# An antibody Fv against a bacterial CGGC domain-containing protein

We start with an antibody Fv that sits across two helical stretches of a bacterial CGGC domain-containing protein and reaches the loops beside them. All structures and binding effects here are computed rather than measured, so they may be mistaken.

Target sequence: MIDLNSKDYVVIVQCHIVKERCPGYNCEKAFHERTGGFAAYSRDKAYRTLNLTCGGCCGRALHRKLSNLTRRIKKQEGIDKSRIVVQLSSCITKDNFHAPPCPHLEYLKTLIARLGLDVREDTHISETSEKRRKAGLYSTNKDIE

Starting design: VH: QVQLQESGPGLVKPSETLSLTCTVSGFSHISIGDHWVRQAPGKGLEWLGVIDLEGETYYNTPFTSRLTISVDTSKNQFSLKLSSVTAADTAVYYCAREDSPVDVHWGQGTLVTVSS VL: EIVLTQSPDFQSVTPKEKVTITCRASQSVRWALHWYQQKPDQSPKLLIKHASKLVSGIPSRFSGSGSGTDFTLTINSLEAEDAATYYCQQIYGDRDTFGQGTKLEIK

Structure prediction before any mutation:
Amino acid sequence: MIDLNSKDYVVIVQCHIVKERCPGYNCEKAFHERTGGFAAYSRDKAYRTLNLTCGGCCGRALHRKLSNLTRRIKKQEGIDKSRIVVQLSSCITKDNFHAPPCPHLEYLKTLIARLGLDVREDTHISETSEKRRKAGLYSTNKDIE
Amino acid sequence: QVQLQESGPGLVKPSETLSLTCTVSGFSHISIGDHWVRQAPGKGLEWLGVIDLEGETYYNTPFTSRLTISVDTSKNQFSLKLSSVTAADTAVYYCAREDSPVDVHWGQGTLVTVSS
Amino acid sequence: EIVLTQSPDFQSVTPKEKVTITCRASQSVRWALHWYQQKPDQSPKLLIKHASKLVSGIPSRFSGSGSGTDFTLTINSLEAEDAATYYCQQIYGDRDTFGQGTKLEIK
């Protein structure tokens, strides 16, 4: 279990393709309100947030950004990478109306684990989308294998 | 599809340097890391080190002073040098590529014997 | 260094029975754990990635579970061809380790 009270930085990672149309409002609101995938975060603790994308192609850009971040935070603030948590947005981790889960999800998680960072999944969880997932309405995009 | 093949001398004298090359052929996605692993006769797998997708090397602690891993991207090869070998370094040496989507491809292994 | 300890070291098993092999990590590796099968004179073969994800082409009788420090490989209805040595590998951080191995033999 990840100790969220020991964290100083929450790095929110959104899908590169979705971010071309999505302003990130629902992810920001979910974090601000400590709802959805952020419900375990204390309302009494302030976190520094960063918003990144996966970079669109297989996640190599995400690895580079996170590696840069861990070095910079350590050098400039003396903060160890153990105080960082990566939160993968629901647009990467869940099927939804406009896309299945990112086909590179497991690759992204491997790259984050290789950096020795903690990773959590989900951000905003729409009640409408949850009802559709329970009803199986998104399943037509799941069988691309 | 992806194939890895170790090459190098099968016999190395004590105090000399063990040198192996892994040649990668076939279709490969983006490598996460290129690894060396060894297995002494009758023993388990021992991870030696890796060169990652950024070119950084990380070595198993007992080997940090003796081990060098390098890559030659023009030949699609990566290499192992282990200096100051002893009989304890006698093992089957494997190369392995950690690849996308999360998969690990292994060479067939090559026995290296350290003997006078 | 993250130490992986497997149990048992050796097990002799009757075909069609269920086999359970455990791997315990000295500190949390989250879900970043692989399972391998190695037959004599062969290179290791990846069975399970990320604790529980079955690799394409591996029979469905193999499954993995666990997270953090405690992991399990299960072979449901063992077959003769499953006689091999099994290893767990952690991939959390920049340095890997392997468990010491579990040898399965067929009675």
């Amino acid at each position: 279990m990840i100790d969220l009270n020991s964290k100083d930085y929450v790095v929110i990672v959104q899908c590169h393709i979705v971010k071309e149309r999505c302003p990130g409002y629902n992810c920001e609101k979910a974090f601000h309100e400590r709802t959805g995938g952020f419900a375990a975060y204390s309302r009494d603790k302030a976190y520094r947030t960063l918003n990144l994308t996966c970079g669109g192609c297989c996640g190599r850009a995400l690895h580079r950004k996170l590696s840069n971040l861990t070095r910079r935070i350590k050098k400039q603030e003396g903060i160890d990478k153990s105080r960082i948590v990566v939160q993968l947005s629901s647009c990467i981790t869940k099927d939804n109306f406009h896309a299945p889960p990112c086909p590179h999800l497991e690759y992204l998680k491997t790259l984050i684990a290789r950096l020795g960072l903690d990773v959590r999944e989900d951000t905003h969880i729409s009640e409408t989308s949850e009802k559709r997932r329970k009803a199986g309405l998104y399943s037509t995009n799941k069988d691309i294998e | 599809q992806v194939q890895l093949q170790e090459s190098g001398p099968g016999l190395v004298k004590p105090s000399e340097t063990l040198s192996l090359t892994c040649t990668v052929s076939g279709f490969s996605h983006i490598s996460i890391g290129d690894h060396w692993v060894r297995q002494a006769p009758g023993k388990g797998l021992e991870w030696l080190g890796v060169i990652d997708l950024e070119g950084e090397t990380y070595y198993n602690t007992p080997f940090t002073s003796r081990l060098t891993i390098s890559v030659d991207t023009s030949k699609n090869q990566f290499s192992l040098k282990l200096s100051s070998v002893t009989a304890a370094d006698t093992a089957v040496y494997y190369c392995a590529r950690e690849d996308s989507p999360v998969d690990v491809h292994w060479g067939q292994g090559t026995l290296v014997t350290v003997s006078s | 260094e993250i130490v992986l300890t497997q149990s048992p070291d050796f097990q002799s098993v009757t075909p069609k029975e269920k086999v359970t092999i455990t791997c315990r990590a000295s500190q949390s590796v989250r879900w970043a754990l692989h399972w391998y099968q190695q037959k004599p004179d062969q290179s290791p073969k990846l069975l399970i990635k990320h604790a529980s994800k079955l690799v394409s082409g591996i029979p469905s009788r193999f499954s993995g579970s666990g997270s953090g420090t405690d992991f399990t490989l299960t072979i449901n209805s063992l077959e003769a061809e499953d006689a091999a040595t099994y290893y767990c590998q952690q991939i959390y951080g920049d340095r890997d380790t392997f468990g010491q191995g579990t040898k399965l033999e067929i009675k």

H: and L: mark the antibody's heavy and light chains, and target residues have no prefix. Numbering is sequential along each chain.

The heavy chain covers C58, R60, H63 and R64, along with the helix face around Y107. The light chain follows that helix from E106 and continues to D118 and V119. The two chains meet at R114. Each trial makes one substitution in the working design, meaning the best so far, and is compared with it.

## Trial 1: L:I91L

L:I91, in CDR-L3, rests against R114, and leucine moves its side-chain branch one carbon outward. The variant comes out behind in the prediction, so isoleucine stays. No reliable bound arrangement emerges, leaving us without contacts to explain why.

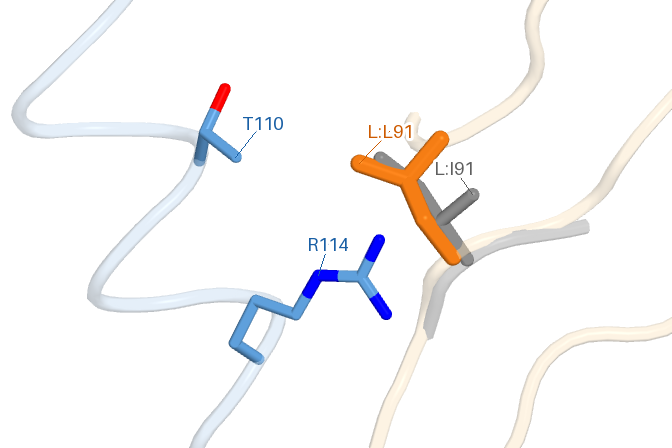
L:I91L beside T110 and R114, with the old side chain gray, the new one orange and target residues blue. Each close-up shows one of several predicted models, with close polar atoms joined by dashes; the text goes by what most predictions agree on, which may be fewer bonds.

## Trial 2: L:D96V

In the same loop, L:D96 forms a salt bridge with R114. With valine there, the Fv is predicted to bind far more weakly, and we keep aspartate. The variant cannot be placed on the target with confidence, but valine has no charge to offer arginine, so the lost pairing is a likely cause.

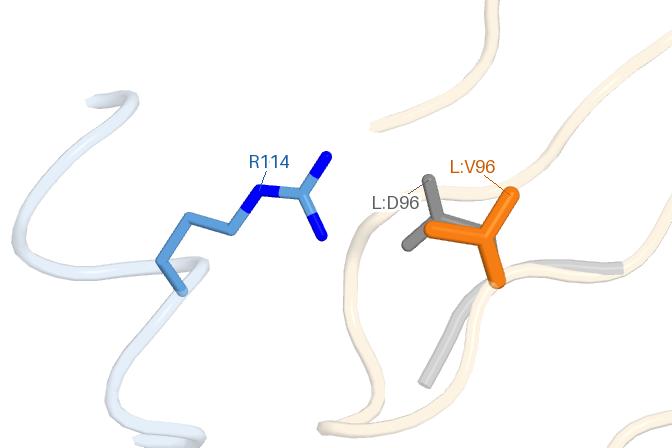
L:D96V near R114, with the variant laid onto the earlier design's pose.

## Trial 3: L:Y92W

L:Y92, also in CDR-L3, lies over A113, G116 and L117 and hydrogen-bonds to the G116 backbone. Tryptophan is predicted to strengthen binding, and it joins the working design.

The hydrogen bond goes, but the larger ring keeps those neighbours and reaches D118, while H:L53 gains contact with L111. Broad coverage of this helix end and loop seems to be worth more than the tyrosine's hydroxyl.

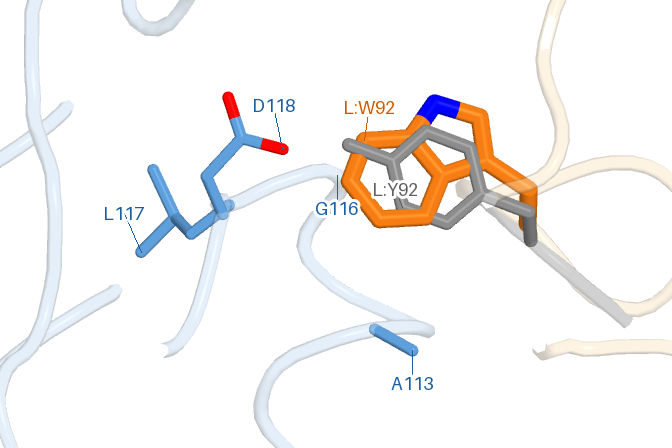
L:Y92W with A113, G116, L117 and D118.

## Trial 4: H:E54R

Over in CDR-H2, H:E54 leans on R64 and forms a salt bridge with it. Arginine reverses the charge. This variant is predicted to bind better, and we carry it forward.

H:R54 lies against H63 and R64 and hydrogen-bonds to H63, although it also brings positive charge near R71. Perhaps the fit of the long side chain outweighs that repulsion and the lost salt bridge.

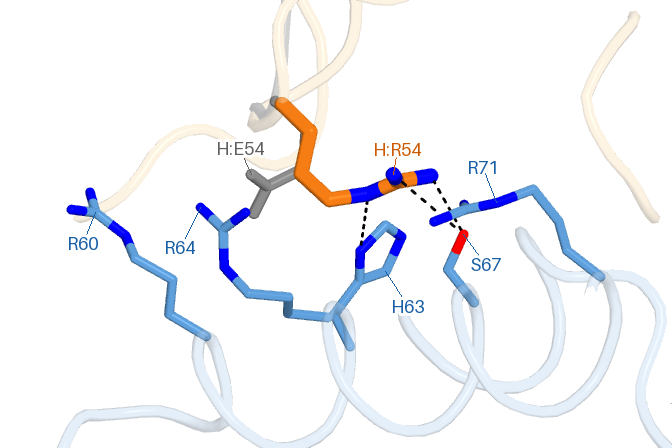
H:E54R among R60, H63, R64, S67 and R71.

## Trial 5: H:I30W

H:I30, in CDR-H1, touches the loop residues C57 and C58. Tryptophan in its place comes out ahead in the prediction and enters the working design.

The ring still meets both cysteines and now extends to H104 and Y107. Next door, H:S31 gains a backbone hydrogen bond to Y107. The benefit probably comes from spanning two parts of the target that isoleucine is too short to connect.

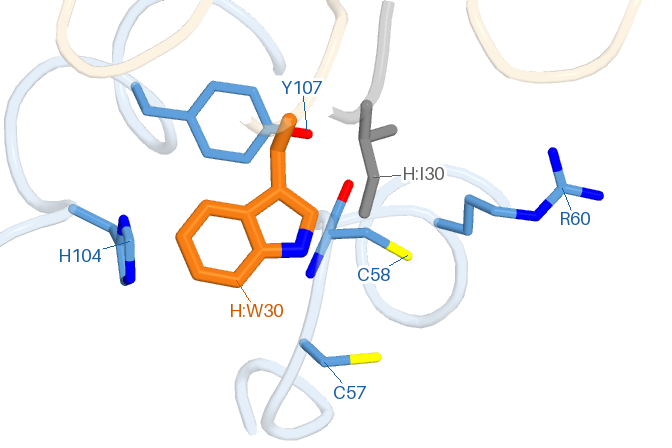
H:I30W with C57, C58, R60, H104 and Y107.

## Trial 6: L:D94Y

L:D94, in CDR-L3, only grazes R114. Substituting tyrosine leaves predicted binding about the same, so aspartate remains. The tyrosine contacts H63 and R114 and hydrogen-bonds to H63, and L:G93 adds a backbone hydrogen bond to R114. Notice that extra contacts need not bring a predicted gain.

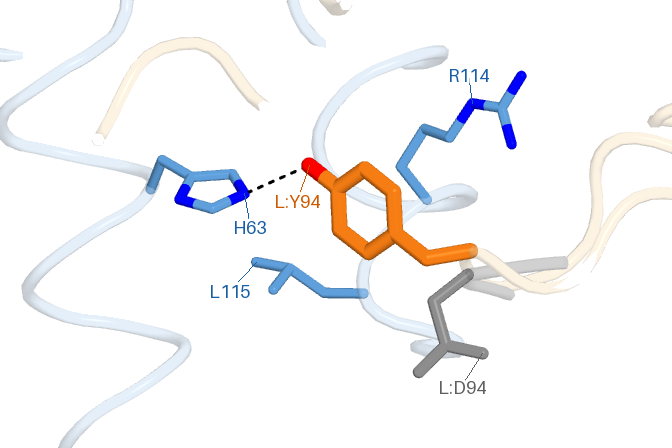
L:D94Y beside H63, R114 and L115.

## Trial 7: H:R54E

H:R54 lies along H63 and R64, hydrogen-bonded to H63 and close to the positive charges of R64 and R71. Returning it to glutamate is predicted to weaken binding, and arginine stays. Glutamate touches H63 and restores the R64 salt bridge, yet the ranking agrees with trial 4. Charge pairing alone seems a poor guide here.

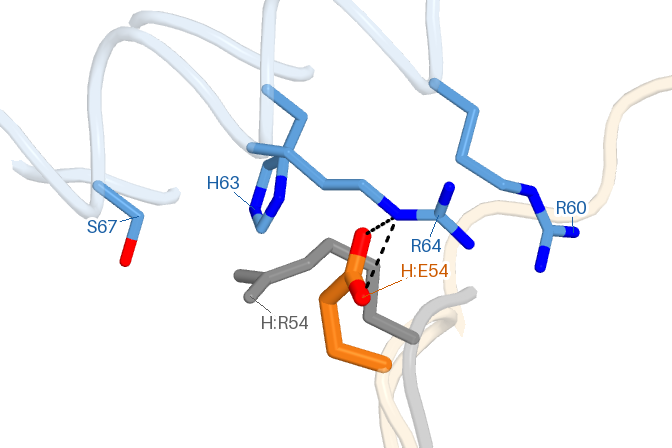
H:R54E with R60, H63, R64 and S67.

## Trial 8: L:R30N

L:R30, in CDR-L1, makes a salt bridge with the loop residue D118. The shorter, neutral asparagine is predicted to diminish binding sharply, so we retain arginine.

Asparagine still hydrogen-bonds to D118, which suggests that the charge is what matters. The heavy chain's contacts shift too and may contribute: H:S31 loses its bond to Y107, and H:R54 leaves R64 and bonds to S67.

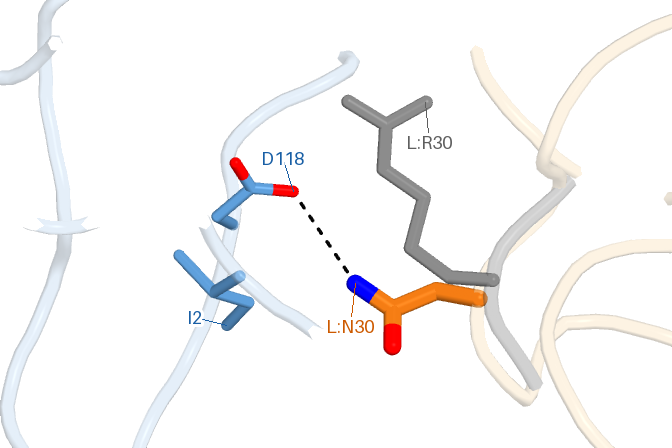
L:R30N with I2 and D118.

## Trial 9: L:I91L

L:I91 still rests against R114, and leucine now replaces it in a design carrying L:Y92W and H:E54R/I30W. Predicted binding is essentially unchanged, and isoleucine stays. Leucine only brushes T110, A113 and R114, while L:G93 gains a backbone hydrogen bond to R114. The contrast with trial 1 suggests that a substitution's effect can depend on the rest of the interface.

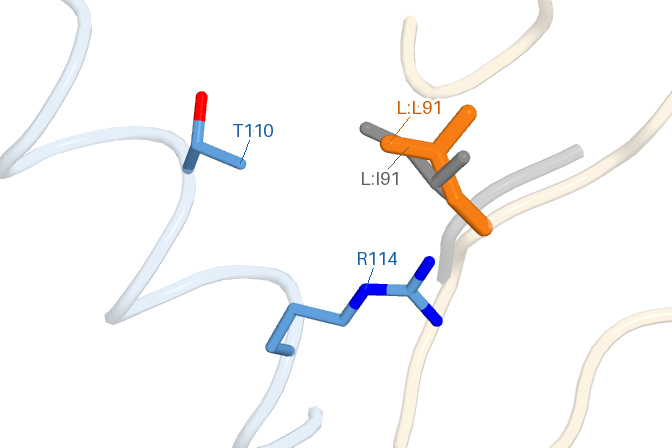
L:I91L next to T110 and R114.

## Trial 10: L:I91V

Valine shortens the same isoleucine beside R114 by one carbon. The two designs come out about level in the prediction, so the working design stands.

Valine keeps the R114 contact, and L:G93 again bonds to R114. Meanwhile L:H50 trades its T110 hydrogen bond for simple contact, L:W31 leaves V119, and L:K53 fits less closely against E106. These small shifts may roughly cancel.

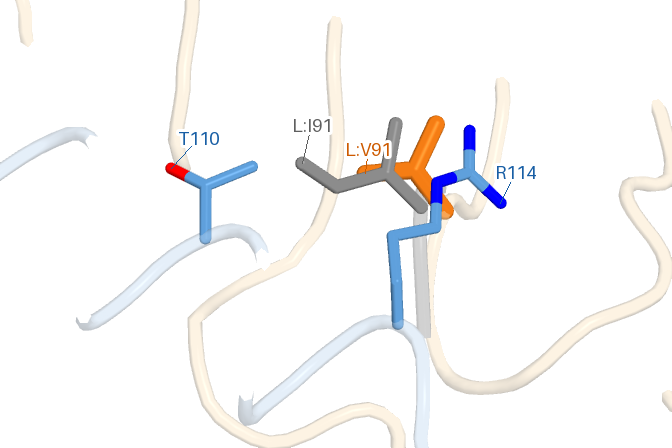
L:I91V next to T110 and R114.

## Trial 11: H:E98Q

H:E98, in CDR-H3, supplies the heavy chain's salt bridge to R114. Glutamine has nearly the same shape without the charge. The variant is predicted to bind worse, and we keep glutamate.

A hydrogen bond replaces the salt bridge, probably a poorer match for arginine. Elsewhere the changes are mixed: H:S100 bonds to H104 and H:V102 meets Y107, while H:S31 loses its Y107 bond and H:L53 leaves L111.

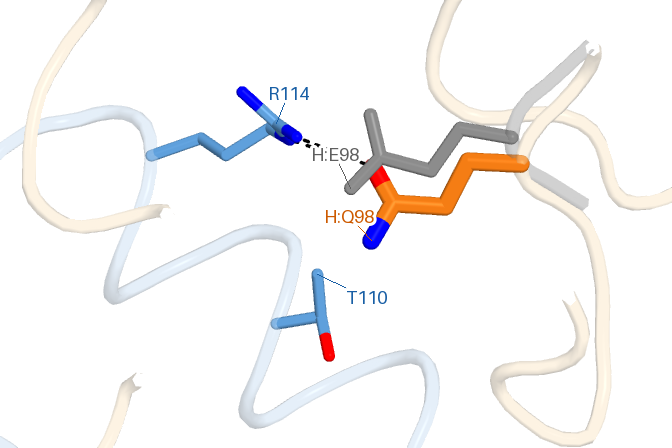
H:E98Q with T110 and R114.

## Trial 12: L:W92S

L:W92 covers A113, G116, L117 and D118. With small, polar serine there, the design falls far behind in the prediction, so tryptophan stays. Serine makes only glancing contact with A113. L:R30, L:H50 and L:G93 pick up contacts, but apparently these cannot replace the ring's broad surface.

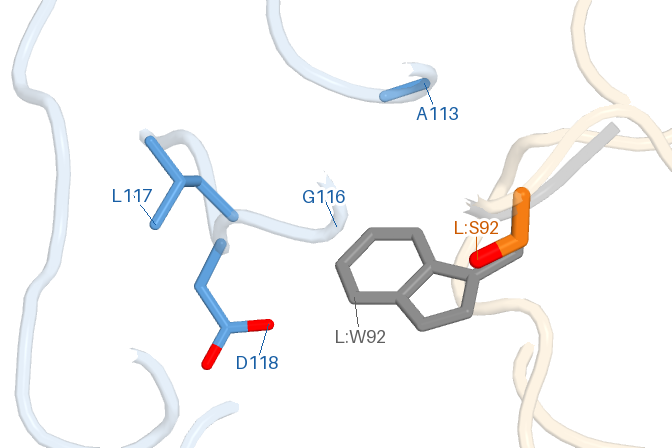
L:W92S with A113, G116, L117 and D118.

## Trial 13: L:W31Q

L:W31, in CDR-L1, lies against K109 and A113 on the helix and V119 on a strand. Changing it to glutamine is predicted to weaken binding, and we leave it as tryptophan. Glutamine finds no lasting contact, likely because a flexible amide poorly matches this largely nonpolar patch. At Y107, H:V102 gains contact and H:S31 loses its hydrogen bond.

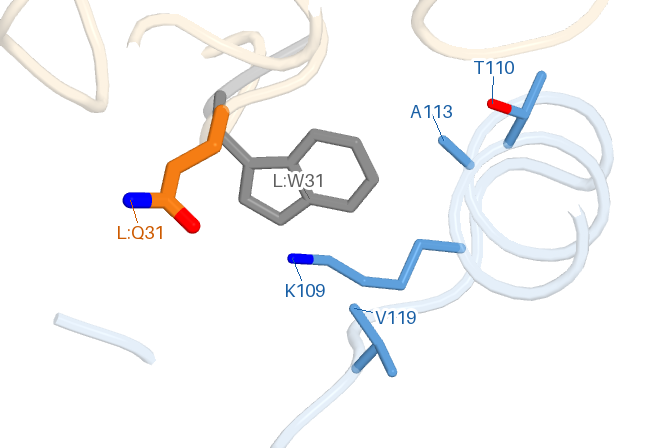
L:W31Q among K109, T110, A113 and V119.

## Trial 14: H:R54D

We return to H:R54, against H63 and R64, and substitute the short, acidic aspartate. The Fv is predicted to bind more weakly, so arginine remains.

Aspartate forms salt bridges with R60 and R64 and keeps both the contact and the hydrogen bond with H63. That bond alone therefore cannot explain arginine's advantage over both acids. Its reach may help, but the contacts do not settle the matter.

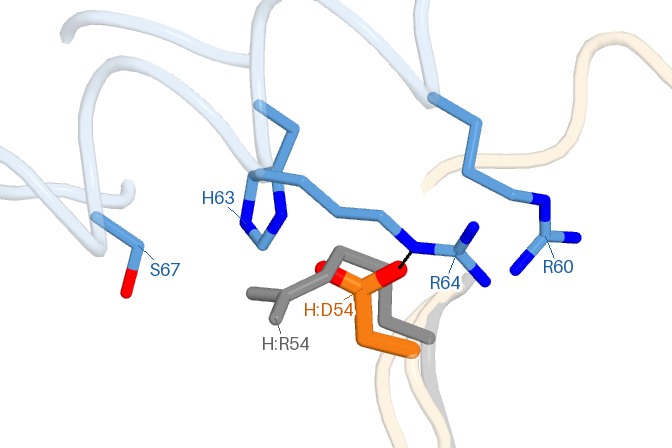
H:R54D with R60, H63, R64 and S67.

## Trial 15: L:W92A

Alanine cuts L:W92, which spans A113 and G116 through D118, down to a methyl group. The variant is predicted to bind far worse and is set aside. Alanine just skims A113, L:R30 settles against D118, and H:S31 loses its Y107 bond. Since alanine and serine fare alike, lost surface is a likelier cause than polarity.

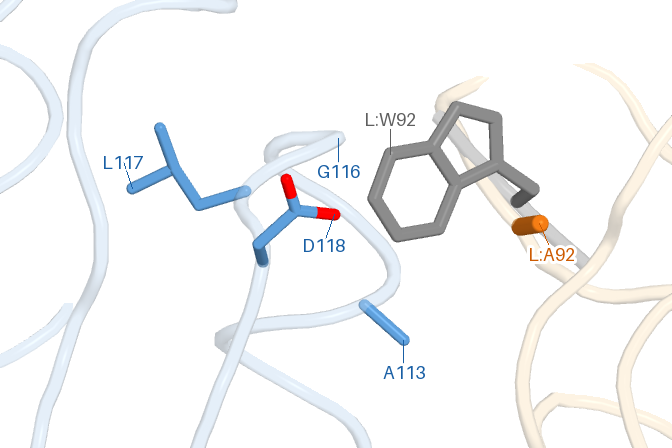
L:W92A with A113, G116, L117 and D118.

## Trial 16: L:W31D

Aspartate puts a negative charge where L:W31 meets K109, A113 and V119. This comes out behind in the prediction, and tryptophan stays.

Like glutamine, aspartate holds no stable contact, even with K109, so the missing ring is again the probable reason. Nearby, L:K49 gains a salt bridge with E106 while L:H50 loses its hydrogen bond to that residue.

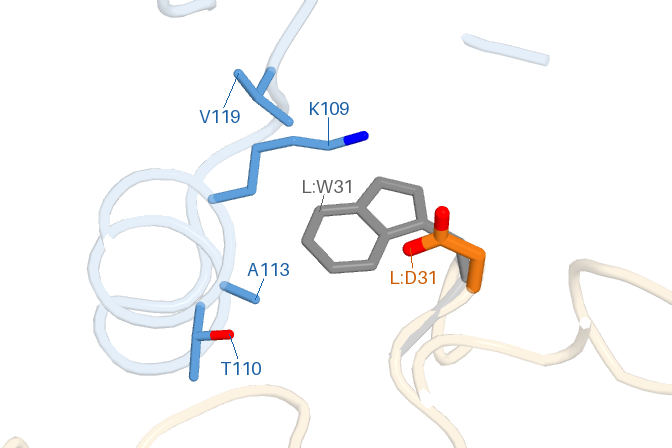
L:W31D among K109, T110, A113 and V119.

## Trial 17: H:H35Y

H:H35, in CDR-H1, scarcely reaches R114. Tyrosine makes no clear difference to predicted binding, so histidine stays. The larger ring remains just as marginal to R114, which may be why. A salt bridge appears between L:K49 and E106 without evident benefit.

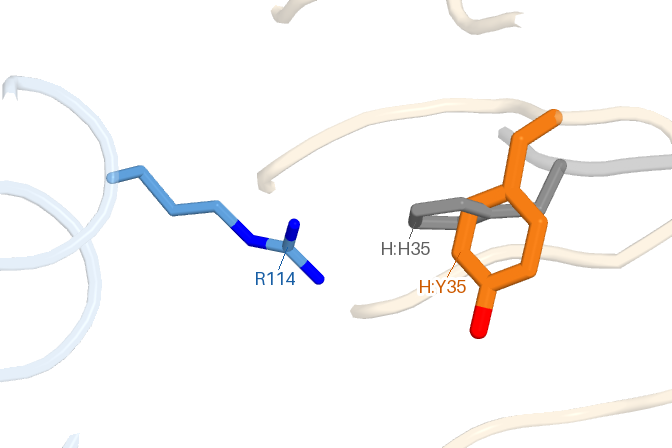
H:H35Y near R114.

## The final design: H:I30W/E54R with L:Y92W

The best design of the series is: VH: QVQLQESGPGLVKPSETLSLTCTVSGFSHWSIGDHWVRQAPGKGLEWLGVIDLRGETYYNTPFTSRLTISVDTSKNQFSLKLSSVTAADTAVYYCAREDSPVDVHWGQGTLVTVSS VL: EIVLTQSPDFQSVTPKEKVTITCRASQSVRWALHWYQQKPDQSPKLLIKHASKLVSGIPSRFSGSGSGTDFTLTINSLEAEDAATYYCQQIWGDRDTFGQGTKLEIK

With these three substitutions, it is predicted to bind far more tightly than the starting design, and its interface is modelled with confidence.

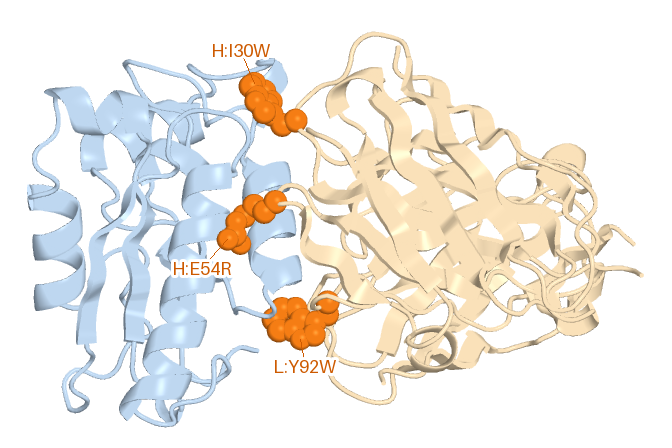
The whole final complex, with the target pale blue, the binder pale orange and the side chains of H:I30W/E54R and L:Y92W as orange spheres.

So what does this target want? The predictions favor large aromatic side chains in three places: H:W30 between the C57 and C58 loop and Y107, L:W31 across K109, A113 and V119, and L:W92 over A113 and G116 through D118. They argue strongly against small residues in place of L:W92, and also against glutamine or aspartate in place of L:W31.

They favor opposite charges at two sites, with the acids H:E98 and L:D96 around R114, and L:R30 facing D118. Each neutral replacement tried diminishes predicted binding, even when a hydrogen bond remains. Beside H63 and R64, however, they prefer the long H:R54 to either acid, despite the nearby positive charges.

There is more latitude at L:I91, where leucine and valine are tolerated once the three substitutions are present, and at L:D94 and H:H35, where tyrosine changes little. Overall, the predictions favor keeping the broad rings and the charge pairs at R114 and D118, and avoiding substitutions that shrink the rings or neutralize those pairs.